# Side-chain replacements in a nanobody designed against muconolactone Delta-isomerase

Target, muconolactone Delta-isomerase: MALFHVRMDVAIPRDLDPKVRDETIAKEKAYSQELQRSGKWPEIWRIVGQYSNISIFDVESADELHEILWNLPLFPYMNIEIMPLTKHGSDVK

Starting nanobody binder (both chains are numbered sequentially): QVQLVESGGGLVQAGGSLRLSCAASGFTFSTKDMAWYRQAPGKEREWVAAISTSGRTAKYADSVKGRFTISRDNAKNTVYLQMNSLKPEDTAVYYCYVITPDGYWGQGTQVTVSA

Backbone model:
Amino acid sequence: MALFHVRMDVAIPRDLDPKVRDETIAKEKAYSQELQRSGKWPEIWRIVGQYSNISIFDVESADELHEILWNLPLFPYMNIEIMPLTKHGSDVK
Amino acid sequence: QVQLVESGGGLVQAGGSLRLSCAASGFTFSTKDMAWYRQAPGKEREWVAAISTSGRTAKYADSVKGRFTISRDNAKNTVYLQMNSLKPEDTAVYYCYVITPDGYWGQGTQVTVSA
């Protein structure tokens, strides 16, 4: 398994059809919740005051992370920053 | 066309066991994480378990941990839910679900656990 820190900043266009916006947000929420339950997306945190999150992904490879992020319904409206992680030698777990 | 067909439901006494199956077609099964959900009468559909593409990682709702086991056979395009030590509160329609952005549900299979 490979760990990644991912920051996602979302900026949905103001002129997007409200039906399309609401459907896309609903699909995003459902997909992200399923990935969280399956263990691929163990942490998601709201960046206070922004339509943005800090997330931890636990996936098999960078290719898998890429596929997940690429297929996020809100991907067209995201700026994504990725930092690969590994276990720290001081971790008591 | 994505199809998910659940089977193996039925009536069972409390403490008994059932094994549910979900036959999948219309997509590349081995590349998708799979899940089981259930819906009891008058309640919202709730997540039960999920399994990774390889079957090596499985997650469970707290209410079923230690009693239920999700597994998959990628050669048969099938996901399973082994349900042991069944309780009346496990009574529900059980749904198979493929974890994708569009998401797809099976038609469900009824599980009834009598006291």
């Amino acid at each position: 398994m490979a760990l990644f820190h991912v920051r996602m900043d979302v900026a949905i266009p103001r002129d997007l059809d409200p039906k399309v916006r609401d459907e896309t947000i609903a699909k995003e929420k459902a997909y992200s919740q399923e990935l969280q339950r399956s263990g691929k997306w163990p942490e998601i945190w709201r960046i206070v005051g922004q339509y943005s999150n800090i997330s931890i992904f636990d996936v098999e490879s960078a290719d898998e992370l890429h596929e997940i992020l690429w297929n996020l319904p809100l991907f067209p409206y995201m700026n994504i920053e990725i930092m690969p992680l590994t276990k720290h030698g001081s971790d008591v777990k | 066309q994505v199809q998910l067909v659940e089977s193996g439901g039925g009536l069972v006494q409390a403490g008994g066991s059932l094994r549910l199956s979900c036959a999948a077609s219309g997509f590349t099964f081995s590349t998708k994480d799979m899940a089981w959900y259930r819906q009891a009468p008058g309640k919202e559909r709730e997540w039960v378990a999920a399994i990774s593409t390889s079957g090596r990682t499985a997650k469970y709702a707290d209410s079923v941990k230690g009693r239920f086991t999700i597994s998959r056979d990628n050669a048969k395009n099938t996901v399973y839910l082994q349900m042991n030590s069944l309780k009346p509160e496990d009574t529900a329609v059980y749904y198979c679900y493929v974890i994708t952005p569009d998401g797809y549900w099976g038609q469900g299979t009824q599980v009834t656990v009598s006291a």

All structures and outcomes described here are computed predictions, and none has been tested experimentally.

## 1. Mutant D102→W

D102→W appears detrimental to predicted binding. In the starting design, this CDR3 aspartate forms a salt bridge with target K27, whereas the mutant cannot be placed reliably on the target. Tryptophan removes the charge and adds a large ring that may be hard to accommodate. D102 is retained.

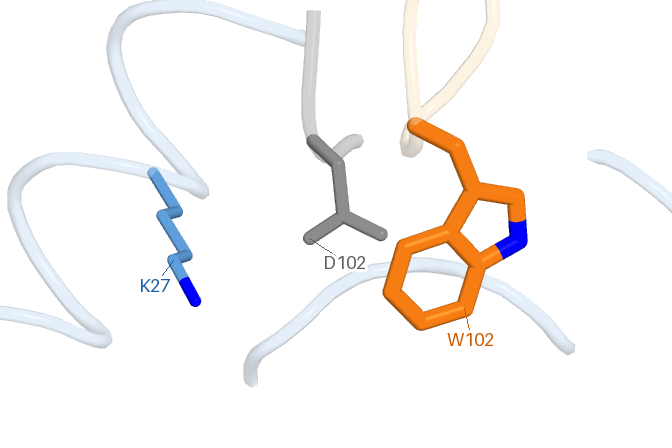
D102→W near target K27, with the old side chain in gray, the new one in orange and target residues in blue. The close-ups each come from a single predicted structure, whose polar contacts are dashed; a bond that most other predictions lack is treated as absent in the text.

## 2. Mutant Y97→I

Y97→I is expected to leave binding about as it is. The CDR3 tyrosine rests against target E34, while the shorter isoleucine makes no persistent contact, suggesting that this packing contributes little in the starting design. Y97 stays.

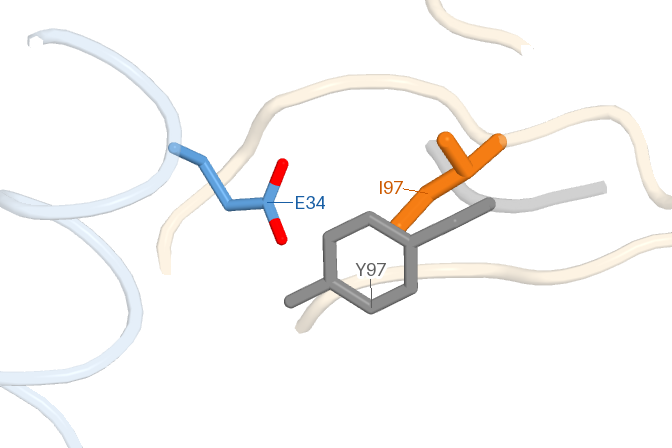
Y97→I beside target E34.

## 3. Mutant I99→E

If I99→E is made, the binder is predicted to bind the target less well. I99, in CDR3, lies against the target's helical residues Y31 and E34, and with glutamate no dependable binding mode emerges. A carboxylate here probably spoils nonpolar packing and repels E34. The replacement is discarded.

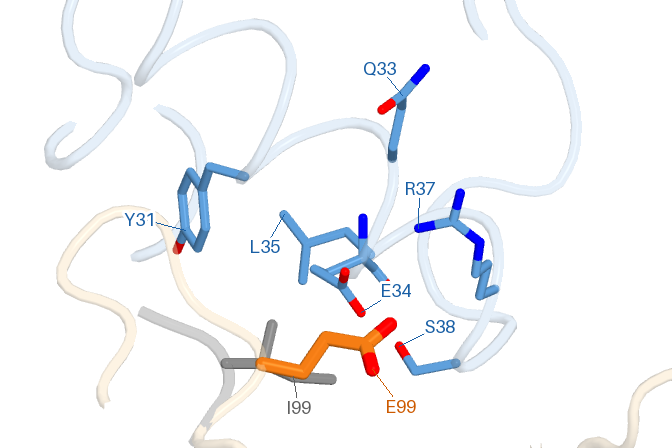
I99→E laid onto the earlier design's pose, near target Y31, E34, L35 and S38.

## 4. Mutant D33→R, A50→H, K59→Q

If the binder takes on D33→R, A50→H and K59→Q, its engagement with the target is predicted to be impaired. Beforehand, D33 in CDR1 hydrogen-bonds to target S38, while in CDR2, A50 touches S38 and K59 lies along target R37, S38 and G39. The mutant's placement is uncertain. Larger side chains at 33 and 50 may crowd S38, but no single replacement can be blamed, and none is kept.

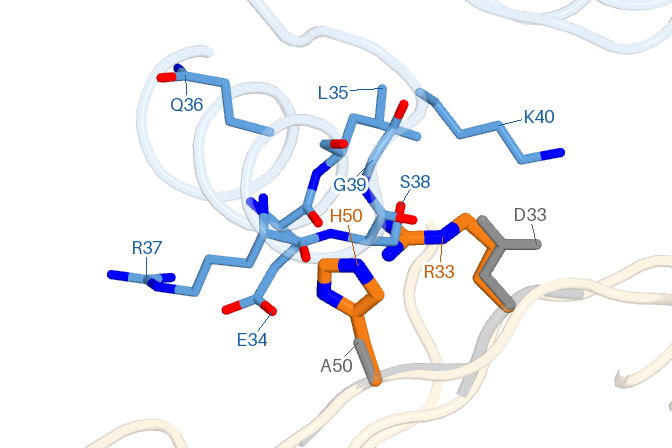
D33→R and A50→H laid onto the earlier design's pose, with target residues E34 through K40.

## 5. Mutant S52→V

In the predictions, the S52→V mutant looks like a worse binder than the best design so far, still the starting sequence. This CDR2 serine only grazes target K40, and the valine mutant has no well-defined position on the target. So light a contact explains little, although a branched, nonpolar side chain may fit poorly here. S52 remains.

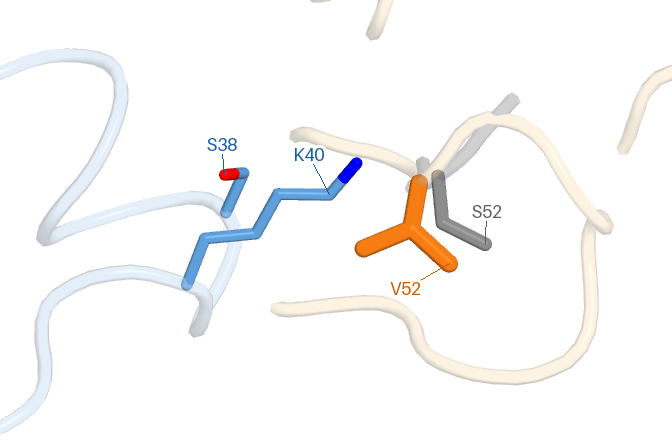
S52→V with target S38 and K40.

## 6. Mutant D33→V

The net result of D33→V is improved predicted binding. Position 33 exchanges its hydrogen bond to target S38 for packing against target K40. Elsewhere, binder S52 gains a hydrogen bond to target E60, and framework Y37 loses one to target R37. The benefit may therefore reflect a wider adjustment of the interface. This mutant becomes the best design so far.

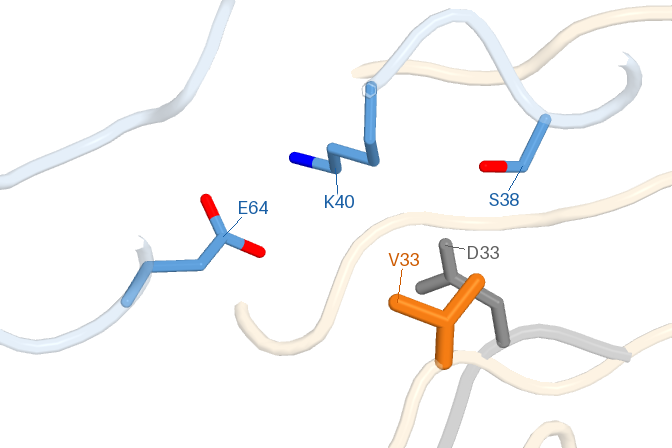
D33→V among target S38, K40 and E64.

## 7. Mutant V33→D, S54→A, K59→N

Together, V33→D, S54→A and K59→N appear highly beneficial to predicted binding. Where valine only packed against target K40, the restored D33 forms a salt bridge with it and hydrogen-bonds to target S38, packing against both despite the like charge of target E64 nearby. In CDR2, A54 gives up the serine's hydrogen bond to target E60. N59 trades the lysine's packing against target S38 and G39 for a hydrogen bond to the backbone of target R37.

Neighboring contacts also shift. Binder A50 now touches target R37, binder T53 hydrogen-bonds to target K40, and binder T57 meets target G39. The salt bridge from binder K32 to target E67 disappears, as does the hydrogen bond from binder S52 to target E60. The binder seems to settle more closely around the target's R37–K40 segment, though this mutant alone cannot apportion the credit. All three replacements are carried forward.

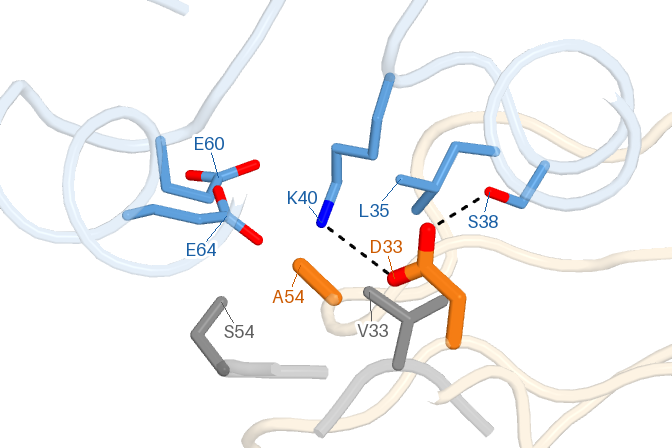
V33→D and S54→A with target L35, S38, K40, E60 and E64.

## 8. Mutant I99→H

I99→H is expected to weaken binding greatly. In the best design so far, I99 nestles against target Y31, E34 and L35, whereas histidine leaves the complex poorly defined. Like glutamate, it is more polar than isoleucine and differently shaped, suggesting that this helical patch prefers an aliphatic partner. I99 is kept.

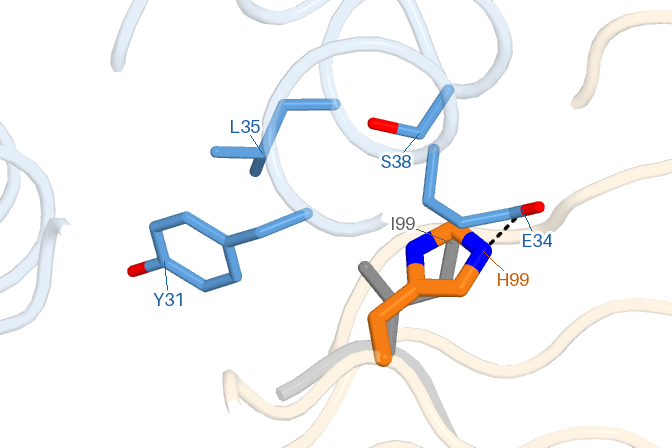
I99→H facing target Y31, E34, L35 and S38.

## 9. Mutant D33→Y, I51→Q, N59→H

If D33→Y, I51→Q and N59→H are made, the binder is predicted to bind much worse. The replacements remove the carboxylate that pairs with target S38 and K40 and the amide that bonds to the target R37 backbone. They also put a polar group at CDR2 position 51, which was in marginal contact with S38. No reliable arrangement of the complex results, and the effects cannot be separated. All three are dropped.

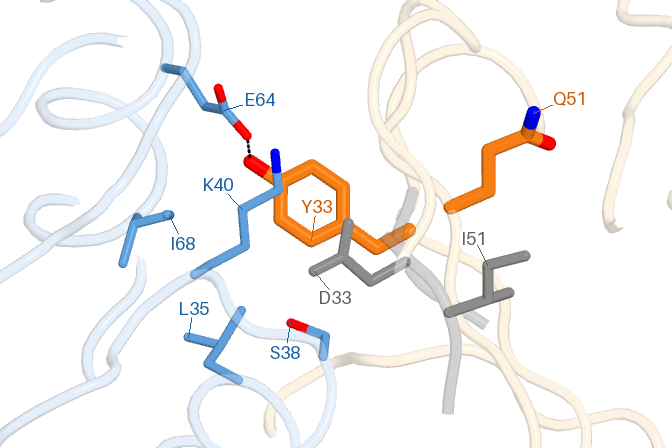
D33→Y and I51→Q with target L35, S38, K40, E64 and I68.

## 10. Mutant T31→K

If the binder takes on T31→K, its engagement with the target is expected to be enhanced. Neither residue at this CDR1 position touches the target consistently, so the contacts do not explain the gain. Longer-range attraction to acidic target residues is one possibility. K31 joins the best design so far.

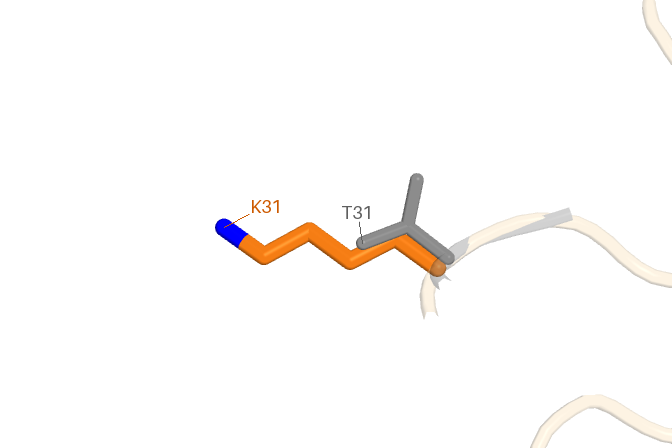
T31→K, with no target residue close enough to be drawn.

## 11. Mutant T53→V

As modelled, the T53→V mutant looks like a worse binder than the best design so far. T53, in CDR2, hydrogen-bonds to target K40, while valine merely brushes target K40, E60 and E64. Because the two side chains are nearly the same size and shape, the missing hydroxyl is the likely cause. T53 is retained.

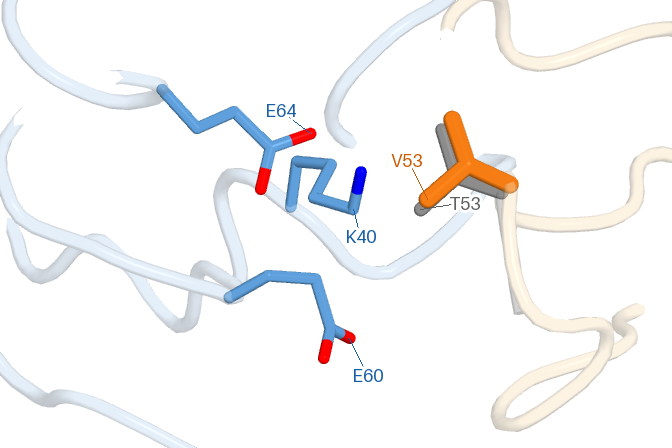
T53→V near target K40, E60 and E64.

## 12. Mutant P101→Y

The upshot of P101→Y is poorer predicted binding. The CDR3 proline sits against target Y31, N71 and P73, and tyrosine keeps the Y31 and N71 contacts but loses P73. Proline's compact ring may fit this surface better, and its restricted backbone may help hold the loop's shape. P101 stays.

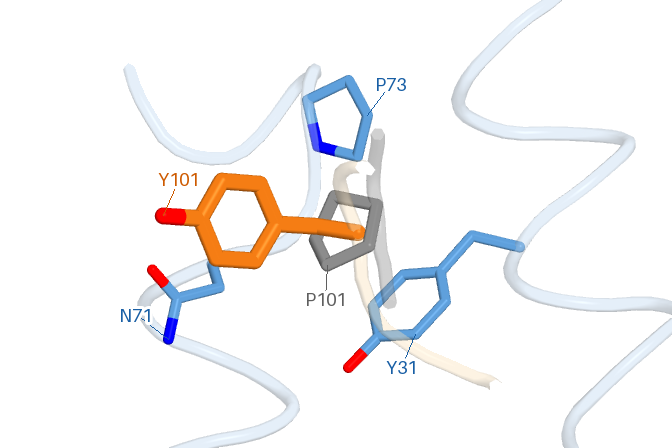
P101→Y against target Y31, N71 and P73.

## 13. Mutant I51→F

I51→F appears strongly detrimental to predicted binding. Isoleucine's faint contact with target S38 vanishes, and binder T57 no longer rests on target G39. Position 51 usually points into a nanobody's core, so the larger ring may act indirectly by distorting CDR2. The replacement is not adopted.

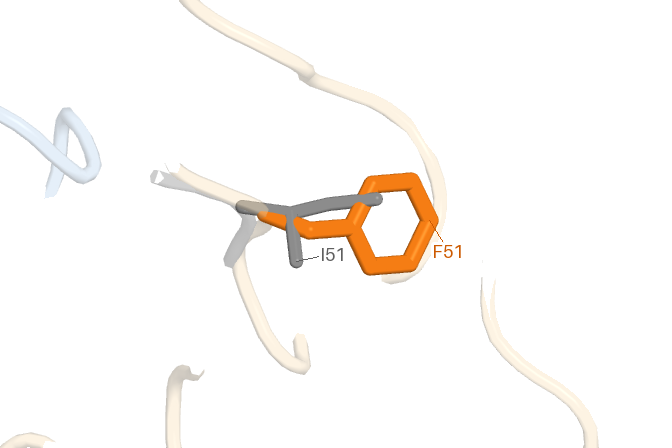
I51→F, with no target residue near enough to be shown.

## 14. Mutant S52→F

S52→F is expected to weaken binding substantially. Serine lies just within reach of target S38 and K40, and the phenylalanine mutant cannot be positioned with confidence. Taken with the valine result, this suggests that the site needs a small or polar side chain, even though it makes little direct contact. S52 is kept.

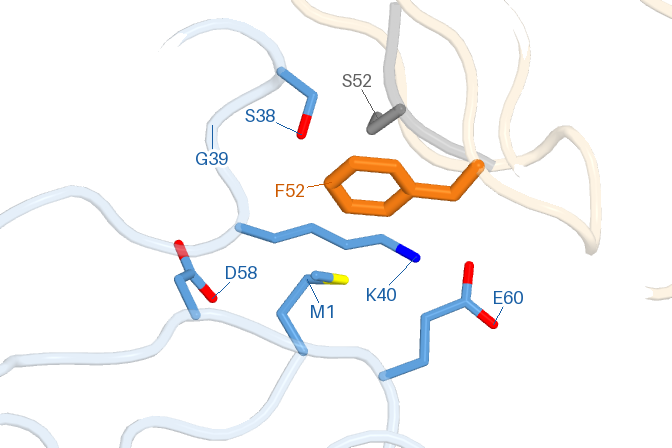
S52→F with target M1, S38, G39, K40, D58 and E60.

## 15. Mutant N59→K

If N59→K is made, the binder is predicted to bind far less well. Lysine lies against target R37 but lacks asparagine's hydrogen bond to its backbone, and binder T57 loses contact with target G39. This reversal isolates one replacement from mutant 7 and supports N59 as an important part of that gain. The short amide probably allows a closer approach of CDR2 than a long cation beside an arginine does. N59 remains.

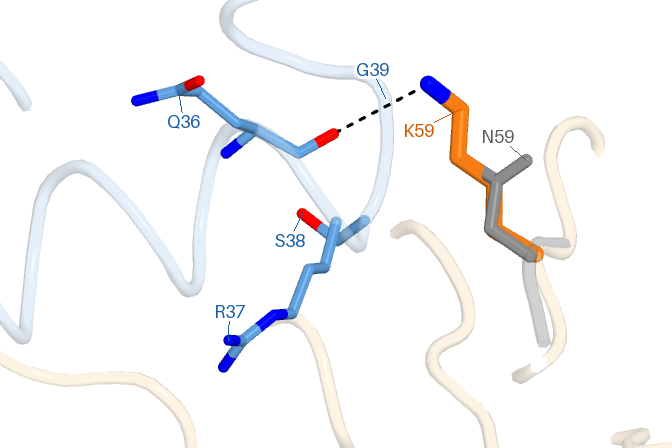
N59→K beside target Q36, R37, S38 and G39.

## 16. Mutant T53→Y

If the binder takes on T53→Y, its engagement with the target is expected to be severely impaired. Tyrosine loses the hydrogen bond to target K40 and instead leans on target E60 and E64. Binder Y37 regains its hydrogen bond to target R37, but binder T57 parts from target G39. Valine also lost the K40 bond, so the larger penalty here may come from bulk displacing CDR2. T53 is again retained.

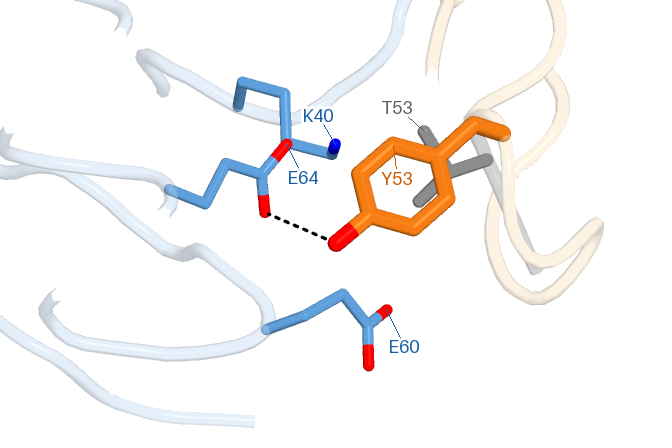
T53→Y among target K40, E60 and E64.

## 17. Mutant D102→E

In the predictions, the D102→E mutant looks like neither a better nor a worse binder than the best design so far. Glutamate keeps the negative charge but makes no lasting contact, forfeiting the salt bridge to target K27. That bridge thus seems dispensable, and tryptophan's earlier penalty more plausibly reflects its bulk or the loss of charge. D102 stays.

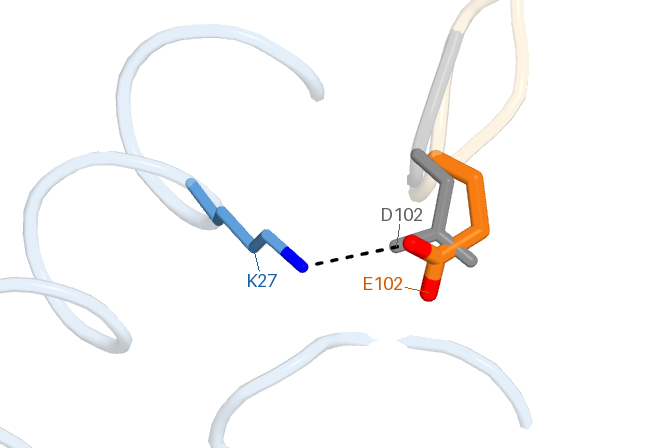
D102→E near target K27.

## 18. Mutant T100→Y

The net effect of T100→Y is poorer predicted binding. This CDR3 threonine only skims target Y31 and E34, whereas tyrosine packs against target N71, and binder D102 gains packing against target K27. These added contacts do not account for the decline, though the ring might strain the loop. The replacement is discarded.

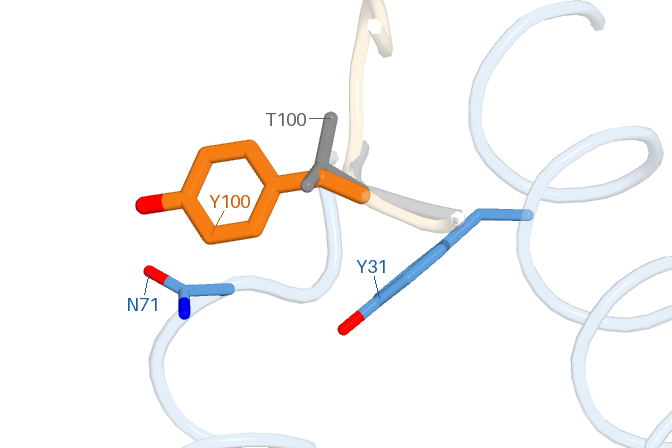
T100→Y with target Y31 and N71.

## Final design and the target's preferences

The best design overall is mutant 10, which differs from the start by T31→K, S54→A and K59→N. It is predicted to bind far better than the starting nanobody, with moderate confidence in the modelled interface.

Final sequence: QVQLVESGGGLVQAGGSLRLSCAASGFTFSKKDMAWYRQAPGKEREWVAAISTAGRTANYADSVKGRFTISRDNAKNTVYLQMNSLKPEDTAVYYCYVITPDGYWGQGTQVTVSA

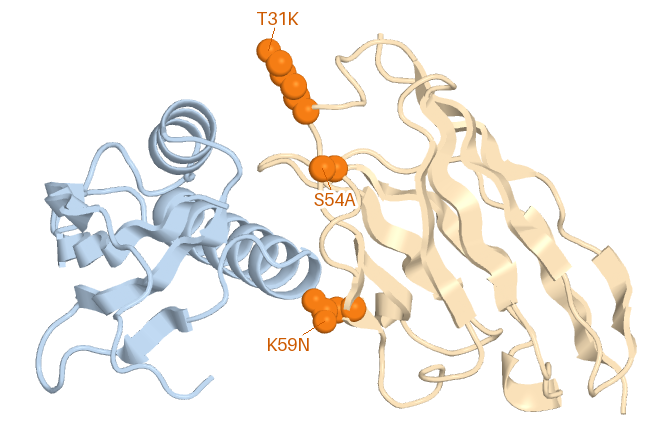
The whole final complex, with the target in pale blue, the binder in pale orange and the side chains that differ from the start as orange spheres.

The predictions favor short polar side chains facing target R37–K40, where a helix gives way to a loop. The clearest cases are binder N59, which bonds to the R37 backbone, and T53, which bonds to K40. Binder D33 engages target S38 and K40, although valine was preferred there in the starting background. Binder W47, A50 and T57 pack around the same segment, and binder R56 forms salt bridges with target D58 and E60, but none of these was varied alone.

In CDR3, the predictions favor compact nonpolar residues: I99 against target Y31, E34 and L35, and P101 against target Y31, N71 and P73. Binder position 97 tolerates isoleucine, and position 102 accepts either acidic residue. In CDR1, lysine is favored at 31 without a steady contact.

The predictions argue against bulky aromatics at binder positions 51, 52, 53 and 100–102, valine at 52 or 53, polar or charged residues at 99, and lysine at 59. Overall, they favor a close fit with well-placed hydrogen bonds over added side-chain bulk.